A nanobody against Ragulator complex protein LAMTOR5

The target was the vertebrate Ragulator complex protein LAMTOR5: MESVLEKHLDDTMKSPGVMGVLCTDSHGLNLGSRGTLTEKHAGVVSVLAAQATQLSPDPMDVPVVCLESDNGNILIMKHSDITVAMHKVSS

The starting nanobody, numbered sequentially rather than by an antibody scheme, was: EVQLQASGGGLVQAGGSLRLSCAASRSTFEILLMGWYRQAPGKQRELVASILEGGFTAYPDSVKGRFAISRDNAENTVYLQMNSLKPEDTAVYYCNTIDEVGRQFWGQGTQVTVSS

The predicted pose of the binder on its target:
Amino acid sequence: MESVLEKHLDDTMKSPGVMGVLCTDSHGLNLGSRGTLTEKHAGVVSVLAAQATQLSPDPMDVPVVCLESDNGNILIMKHSDITVAMHKVSS
Amino acid sequence: EVQLQASGGGLVQAGGSLRLSCAASRSTFEILLMGWYRQAPGKQRELVASILEGGFTAYPDSVKGRFAISRDNAENTVYLQMNSLKPEDTAVYYCNTIDEVGRQFWGQGTQVTVSS
């Protein structure tokens, strides 16, 4: 596990309202996670991001999947060769 | 909503450097992603660099190792350090943001011209 990846996971958890963060590769392999998002979510997160890309009318746009619930939002996006998911609450 | 003001473009000789900056106005929602895209005449807009609020960065191979993106979350400002510039880097450079609720905003762009 890369030390740079671990630092970014930790730094993401310091952002206001972030309760969880998860990174996967393009194949859904868990690269690391913190908080409310765990390796169990890696496959689903990767698939959601990949399918959302197919819906974009502009292939250069990278869509953000936002899942709203009573427990906050889960934000999912492809970022380079990884997929990042964050669980954020706002007050 | 969020207004983006980009600066730092100009004319530079091949092999030179430029630093772009882009300040985002205050918004109700935190900014999740800040990035830079570029568009040369007759070509599609392409990603140059992006950075998430946790520091995750992304670059295409064409600029990797030459360009560096950074952000100042307190100032809502993103920077692009461009080194070893080539004529093929000539384009209008646009900054963008995506906030924590998925809304995307674009700046007006700044021209970068690299002469041989």

All structures and effects on binding described here came from computational prediction, not from experiment.

The first mutant had histidine in place of Phe29, isoleucine in place of Leu32 and aspartate in place of Glu53. In the starting nanobody, the initial reference, Phe29 had no steady partner, Leu32 lay against target Met86, and Glu53 hydrogen-bonded to target Ser15 and formed a salt bridge with Lys88. The combination was predicted to impair binding greatly. No reliable binding geometry emerged, so the cause could not be traced.

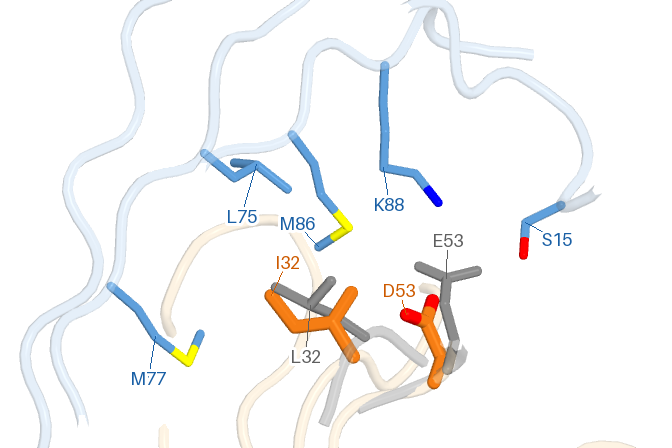
Isoleucine in place of Leu32 and aspartate in place of Glu53 near target Ser15, Met86 and Lys88, with old side chains gray, new ones orange and target residues blue. Here and below, any dashes link polar atoms that lie close in one sampled model; the text follows the consensus of the predictions, so the two can differ.

The second mutant put histidine in place of Phe29, isoleucine in place of Ala58 and leucine in place of Val101. Ala58 had rested on target His79 and Ser80, while Val101 grazed Asn73. A much weaker binder was expected, with no dependable contacts to show why.

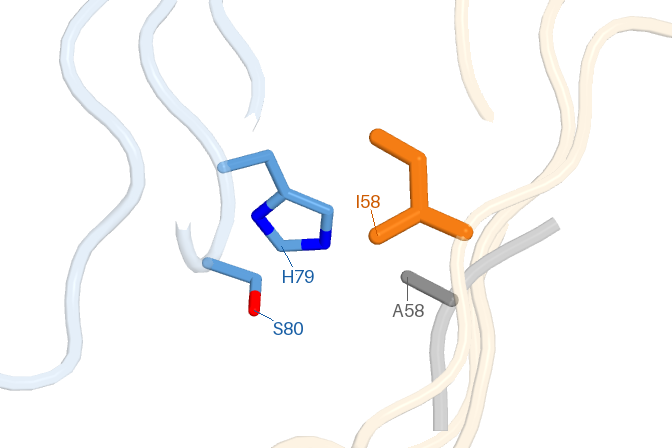
Isoleucine in place of Ala58, with target His79 and Ser80.

Next came arginine in place of Ser50, phenylalanine in place of Ile51 and threonine in place of Gly55. Ser50 had hydrogen-bonded to target His79, which Ile51 brushed, and the Gly55 backbone to target His8. The set was predicted to be deleterious. Its placement was uncertain, but a long arginine probably could not reproduce serine's short-range bond.

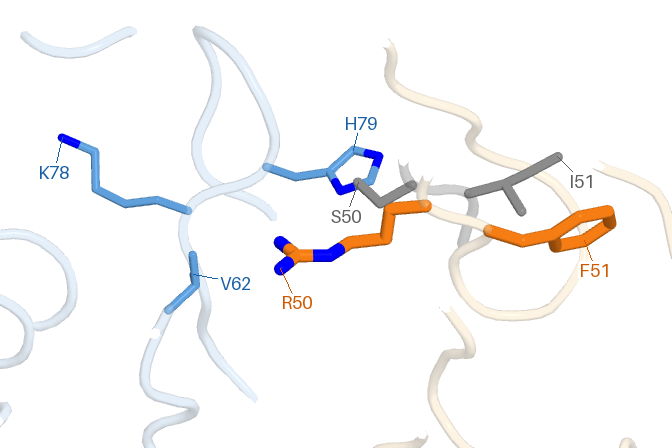
Arginine in place of Ser50 and phenylalanine in place of Ile51, with target Val62, Lys78 and His79.

Lysine in place of Gly54 and phenylalanine in place of Gly55 accompanied valine in place of Ala58. Both glycines had made backbone hydrogen bonds to target His8, and the alanine had touched His79 and Ser80. Binding was predicted to be severely impaired. No clear complex formed, perhaps because the loop needed backbone angles that glycine adopts most easily.

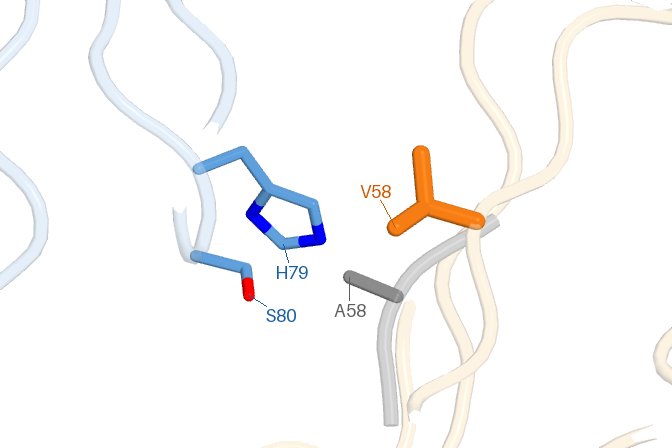
Valine in place of Ala58, with target His79 and Ser80.

Another mutant carried methionine in place of Ala58, asparagine in place of Asp99 and leucine in place of Val101. Of the old residues, only Ala58 had made firm contact, with target His79 and Ser80. This was expected to be a weaker binder. The modelled complex was too uncertain to supply a reason.

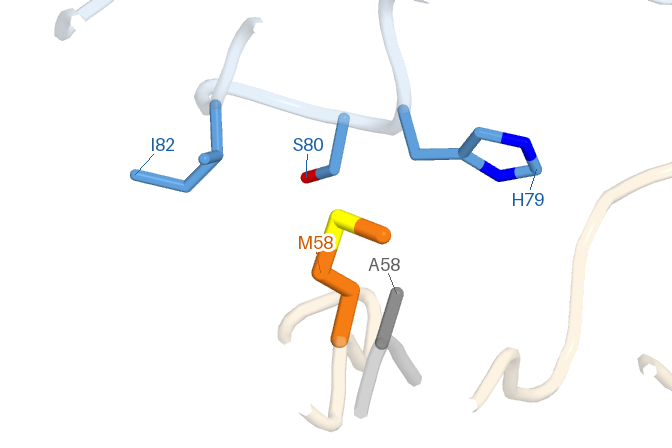
Methionine in place of Ala58, with target His79, Ser80 and Ile82.

Aspartate in place of both Glu53 and Glu100 was combined with leucine in place of Ala58, the neighbour of target His79 and Ser80. Both glutamates had paired with target Lys88. These replacements were predicted to impair binding. The new contacts were unresolved, although shortening both acids together might have left the lysine poorly partnered.

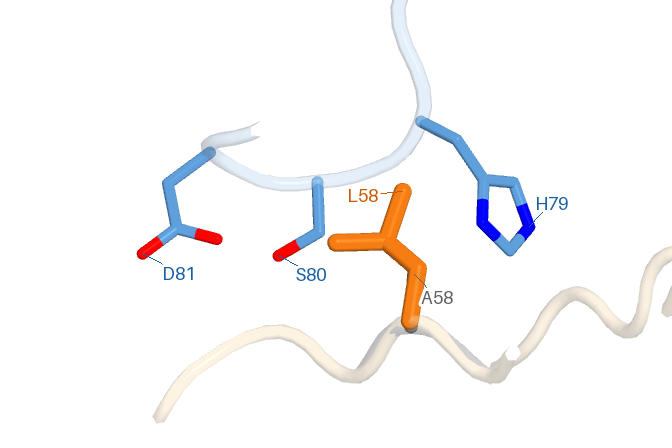
Leucine in place of Ala58, laid onto the reference pose, with target His79, Ser80 and Asp81.

The seventh mutant had threonine in place of Gly55, glutamine in place of Phe56 and methionine in place of Ile98. On the target, Gly55 had bonded to His8, Ile98 had touched Val64, and Phe56 had nestled among Leu5, His8, Leu9, Cys23 and Ile82. The result was predicted to be strongly deleterious. No trustworthy arrangement was found; polar glutamine was plausibly a poor substitute for a ring in that largely hydrophobic pocket.

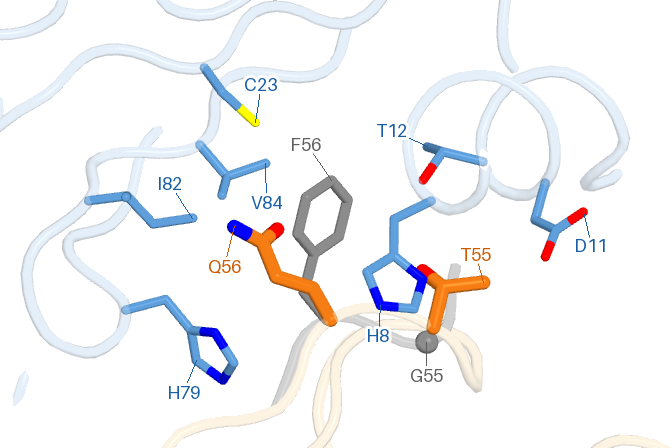
Glutamine in place of Phe56 and threonine in place of Gly55, laid onto the reference pose, with target His8, Cys23 and Ile82.

Proline in place of Leu32, isoleucine in place of Gly54 and glutamate in place of Gly55 followed. The leucine had contacted target Met86, and the glycines target His8. This mutant was expected to bind far more weakly. It found no settled position, possibly because all three replacements restricted the loop backbones.

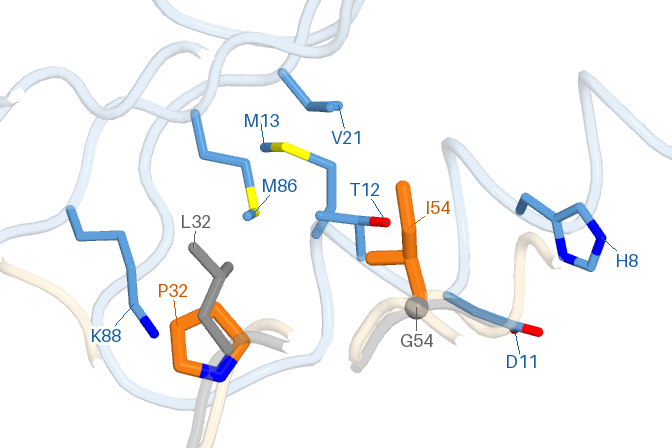
Isoleucine in place of Gly54 and proline in place of Leu32, laid onto the reference pose, with target His8, Thr12 and Met86.

The ninth mutant had isoleucine in place of both Leu32 and Ala58, and tryptophan in place of Phe56. On the target, Leu32 had touched Met86, Ala58 had met His79 and Ser80, and Phe56 had occupied the pocket around Leu9. The combination was predicted to improve binding greatly and became the reference.

Trp56 kept target Leu5, His8, Leu9 and Cys23 as partners and reached Val84, while Ile58 lay against target His79 and took over Ile82. Ile32 now met target Leu75, Met77 and Lys88. Elsewhere, the nanobody's Glu30 gained a salt bridge to target Lys88, and its Leu33 and Tyr37 met target His79 and Val62, respectively. Its Leu52 drew back from target His79 and Val84, and its Gly54 lost the bond to His8. The larger side chains at 56 and 58 probably covered the hydrophobic surface more fully together. Both isoleucines had appeared in poorer mutants, so context evidently mattered, and no single replacement could be credited.

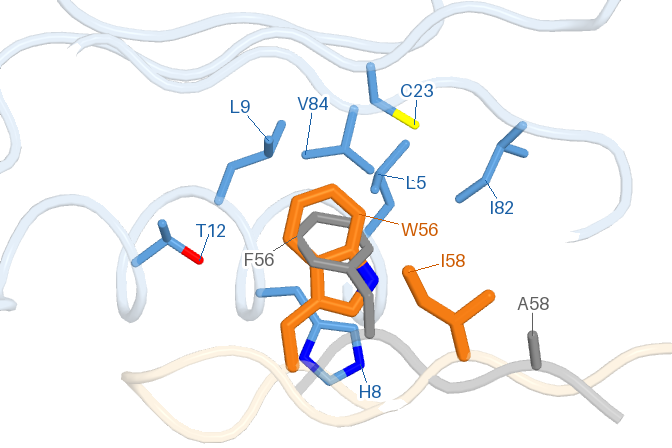
Tryptophan in place of Phe56 and isoleucine in place of Ala58, with target Leu5, His8, Leu9, Cys23, Ile82 and Val84.

The new reference received leucine in place of Glu30, alanine in place of Ser50 and tyrosine in place of Trp56. Glu30 had bonded to target Lys88 and Ser91, Ser50 to target His79, and Trp56 had filled the pocket. A far weaker binder was expected. Its contacts could not be assigned, but removing two polar anchors while shrinking the ring was a likely cause.

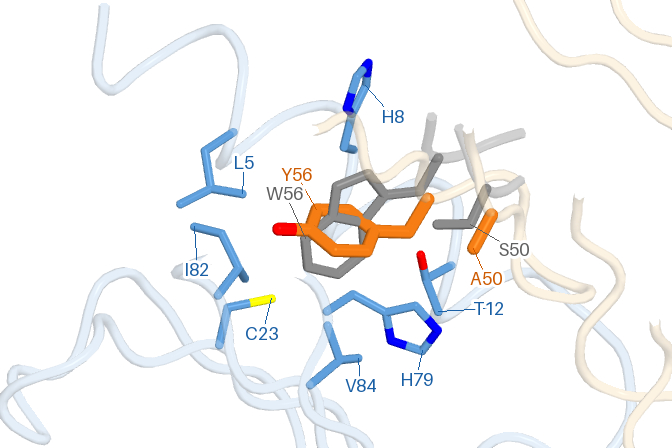
Tyrosine in place of Trp56 and alanine in place of Ser50, with target His8, Cys23, His79 and Val84.

Tryptophan in place of Glu53 came with asparagine in place of Gly54 and leucine in place of Gly102. Glu53 had engaged target Ser15 and Lys88; Gly54 had skimmed target Asp11 and Ser15, and Gly102 target Val64, Cys66 and Leu75. The change was predicted to be highly deleterious. The complex was ill defined, perhaps through lost charge pairing and added bulk.

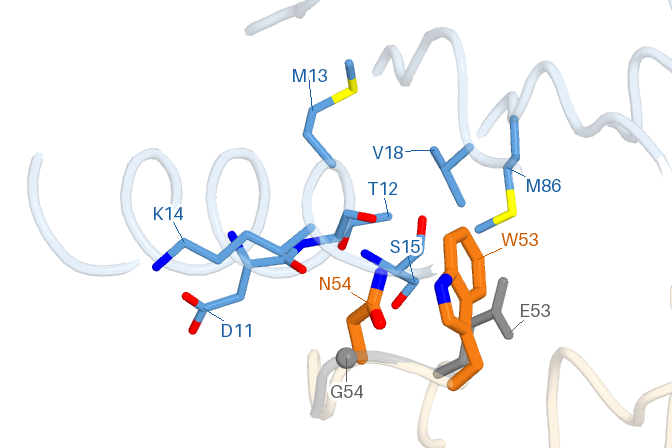
Tryptophan in place of Glu53 and asparagine in place of Gly54, laid onto the reference pose, with target Asp11, Ser15 and Met86.

The twelfth mutant put proline in place of Glu30, leucine in place of Ile32 and aspartate in place of Val101. Their target partners had been Lys88 and Ser91 for Glu30; Leu75, Met77 and Lys88 for Ile32; and, loosely, Cys66, Asn73 and Leu75 for Val101. This was predicted to impair binding sharply. No convincing fit remained, and loss of the Glu30 salt bridge may have contributed.

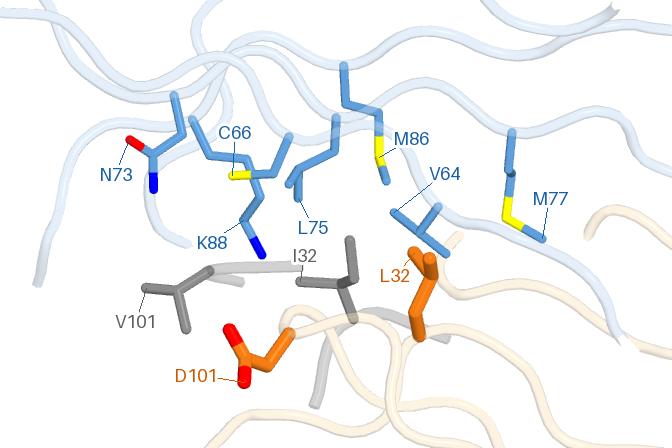
Leucine in place of Ile32 and aspartate in place of Val101, with target Asn73, Leu75, Met77 and Lys88.

Glycine in place of Tyr59, phenylalanine in place of Asp99 and serine in place of Gly102 altered residues that had lightly touched the target near Ser80, Leu75 and Val64, respectively. The mutant was expected to be a much weaker binder. It could not be placed reliably, and those faint contacts did not explain the loss.

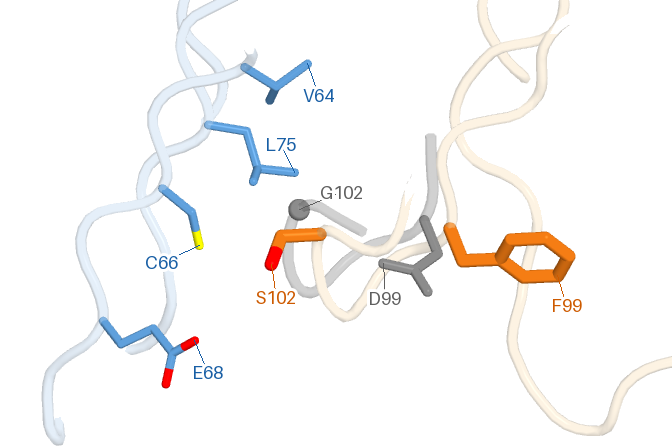
Serine in place of Gly102 and phenylalanine in place of Asp99, with target Val64, Cys66, Glu68 and Leu75.

Then came phenylalanine in place of Trp56, glutamate in place of Ile58 and leucine in place of Val101. Trp56 had sat in the pocket, Ile58 on target His79 and Ile82, and Val101 loosely by target Asn73. The trio was predicted to be very deleterious. Although the geometry was doubtful, a smaller ring and a charge beside target Ile82 could have undone the hydrophobic packing.

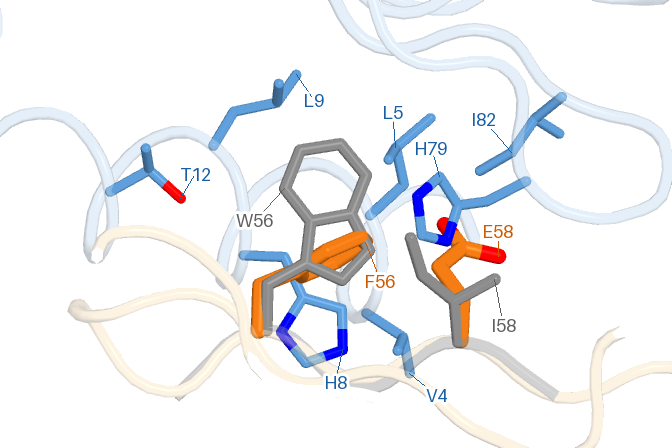
Phenylalanine in place of Trp56 and glutamate in place of Ile58, laid onto the reference pose, with target Leu5, His8, His79 and Ile82.

The fifteenth mutant had arginine in place of Gly55, alanine in place of Thr57 and aspartate in place of Gly102. Gly55 and Thr57 had grazed target His8, and Gly102 the target patch around Val64. Binding was predicted to be greatly impaired. The nanobody docked differently, with Arg55 against target Asn71, Ala57 bonded backbone to backbone with target Glu68, and Asp102 bonded to the backbone of target Gly43. The original site may have had no room for charged side chains at those glycines.

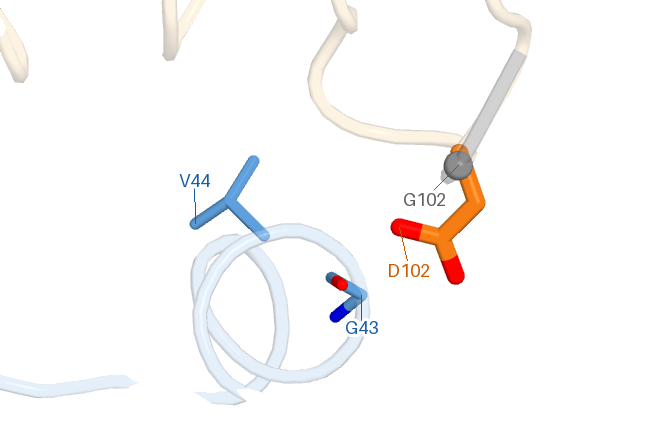
Aspartate in place of Gly102, with the reference laid onto the new pose beside target Gly43 and Val44.

Aspartate in place of both Glu30 and Glu53 was joined by glutamate in place of Thr57. Both old glutamates had paired with target Lys88, with Glu30 also reaching Ser91 and Glu53 Ser15, while Thr57 brushed target His8. This mutant was predicted to be beneficial and became the reference. Asp30 kept its salt bridge but lost target Ser91, and Asp53 gave up its bridge and hydrogen-bonded to target Ser15. Glu57 remained peripheral, and the nanobody's Ile32 added target Met86. The shorter acids may have divided the polar partners more comfortably, although Asp53 had also occurred in two poorer mutants and its own effect was never isolated.

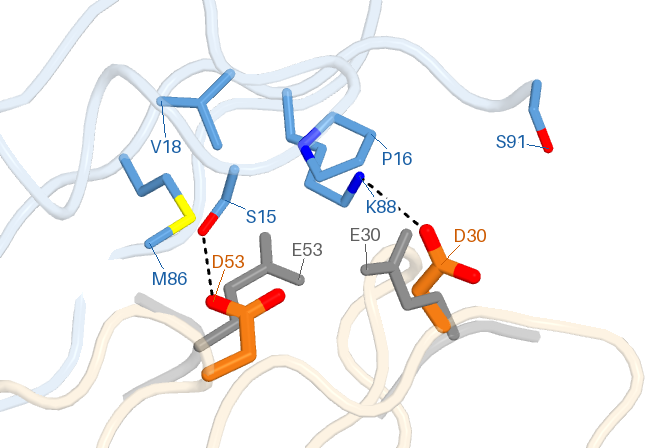
Aspartate in place of Glu53 and Glu30, with target Ser15, Lys88 and Ser91.

Glycine in place of Leu52, arginine in place of Asp53 and lysine in place of Glu57 were tried next. On the target, Leu52 had skimmed Thr12, Val84 and Met86, Asp53 had bonded to Ser15, and Glu57 had grazed His8. A far weaker binder was expected. The nanobody shifted, and none of the new residues held a steady contact. Added positive charge near target Lys88 and a looser loop were possible causes.

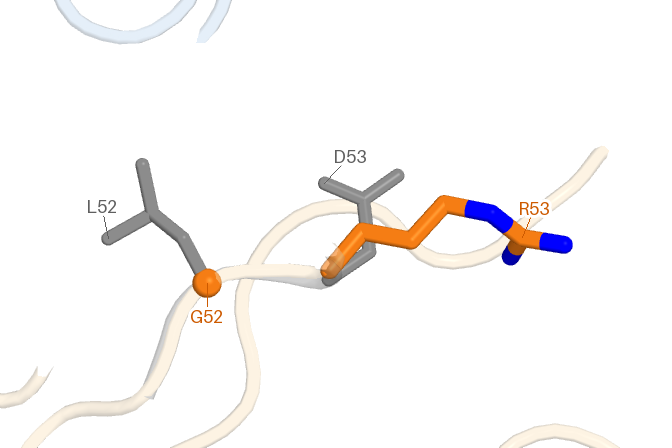
Glycine in place of Leu52 and arginine in place of Asp53, with the reference laid onto the new pose and no target residue near enough to draw.

The eighteenth mutant carried glycine in place of Ser50, arginine in place of Gly55 and valine in place of Ile98. Ser50 had bonded to target His79, Gly55 had brushed His8, and Ile98 had rested on Val64 and Met77. These replacements were predicted to impair binding severely. In an altered orientation, Gly50 had no partner, Arg55 grazed target Glu68, Ser69 and Asn71, and Val98 met target Val44 and Val47. Weakening two anchors while crowding the loop probably disfavoured the original site.

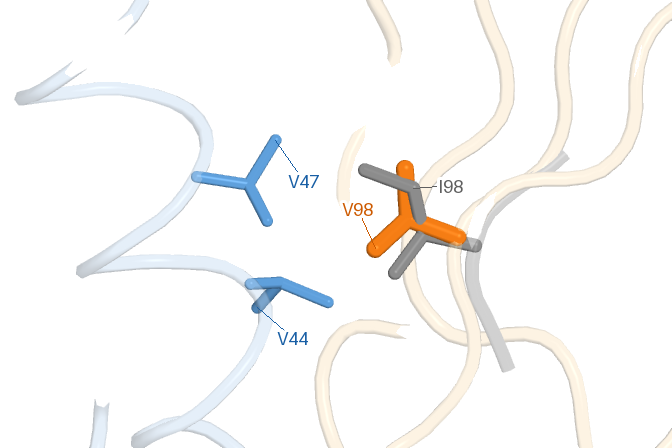
Valine in place of Ile98, with the reference laid onto the new pose beside target Val44 and Val47.

The best design was the sixteenth mutant, which carried Asp30, Ile32, Asp53, Trp56, Glu57 and Ile58. It was expected to be a much stronger binder than the starting nanobody, and its interface was modelled with moderate confidence.

Its sequence was: EVQLQASGGGLVQAGGSLRLSCAASRSTFDIILMGWYRQAPGKQRELVASILDGGWEIYPDSVKGRFAISRDNAENTVYLQMNSLKPEDTAVYYCNTIDEVGRQFWGQGTQVTVSS

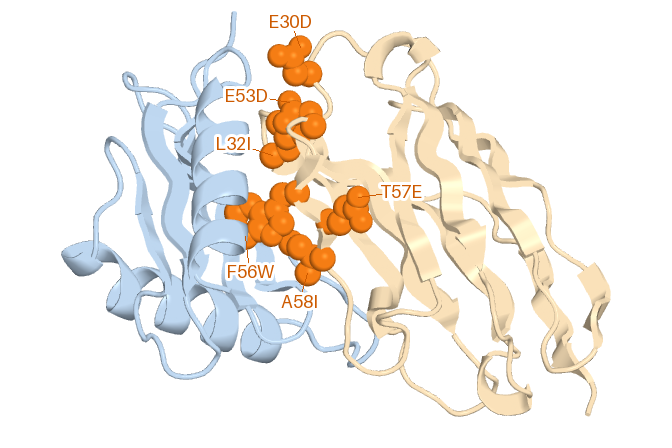
The whole final complex, with the target pale blue, the nanobody pale orange and side chains that differ from the start as orange spheres.

The predictions favoured a binder with a hydrophobic centre: tryptophan at 56 in the target pocket of Leu5, His8, Leu9, Cys23 and Val84, isoleucine at 58 against target His79 and Ile82, and isoleucines at 32 and 98 around target Met77. Around it they favoured serine at 50 for target His79, aspartate at 53 for target Ser15, and acids at 30 and 100 for target Lys88. They disfavoured mutants with glutamine at 56, glutamate at 58, positive charges in the stretch from 50 to 57, or replacements of the nanobody's glycines at 54, 55 and 102. Because replacements always came in groups, these preferences applied more securely to combinations than to single residues.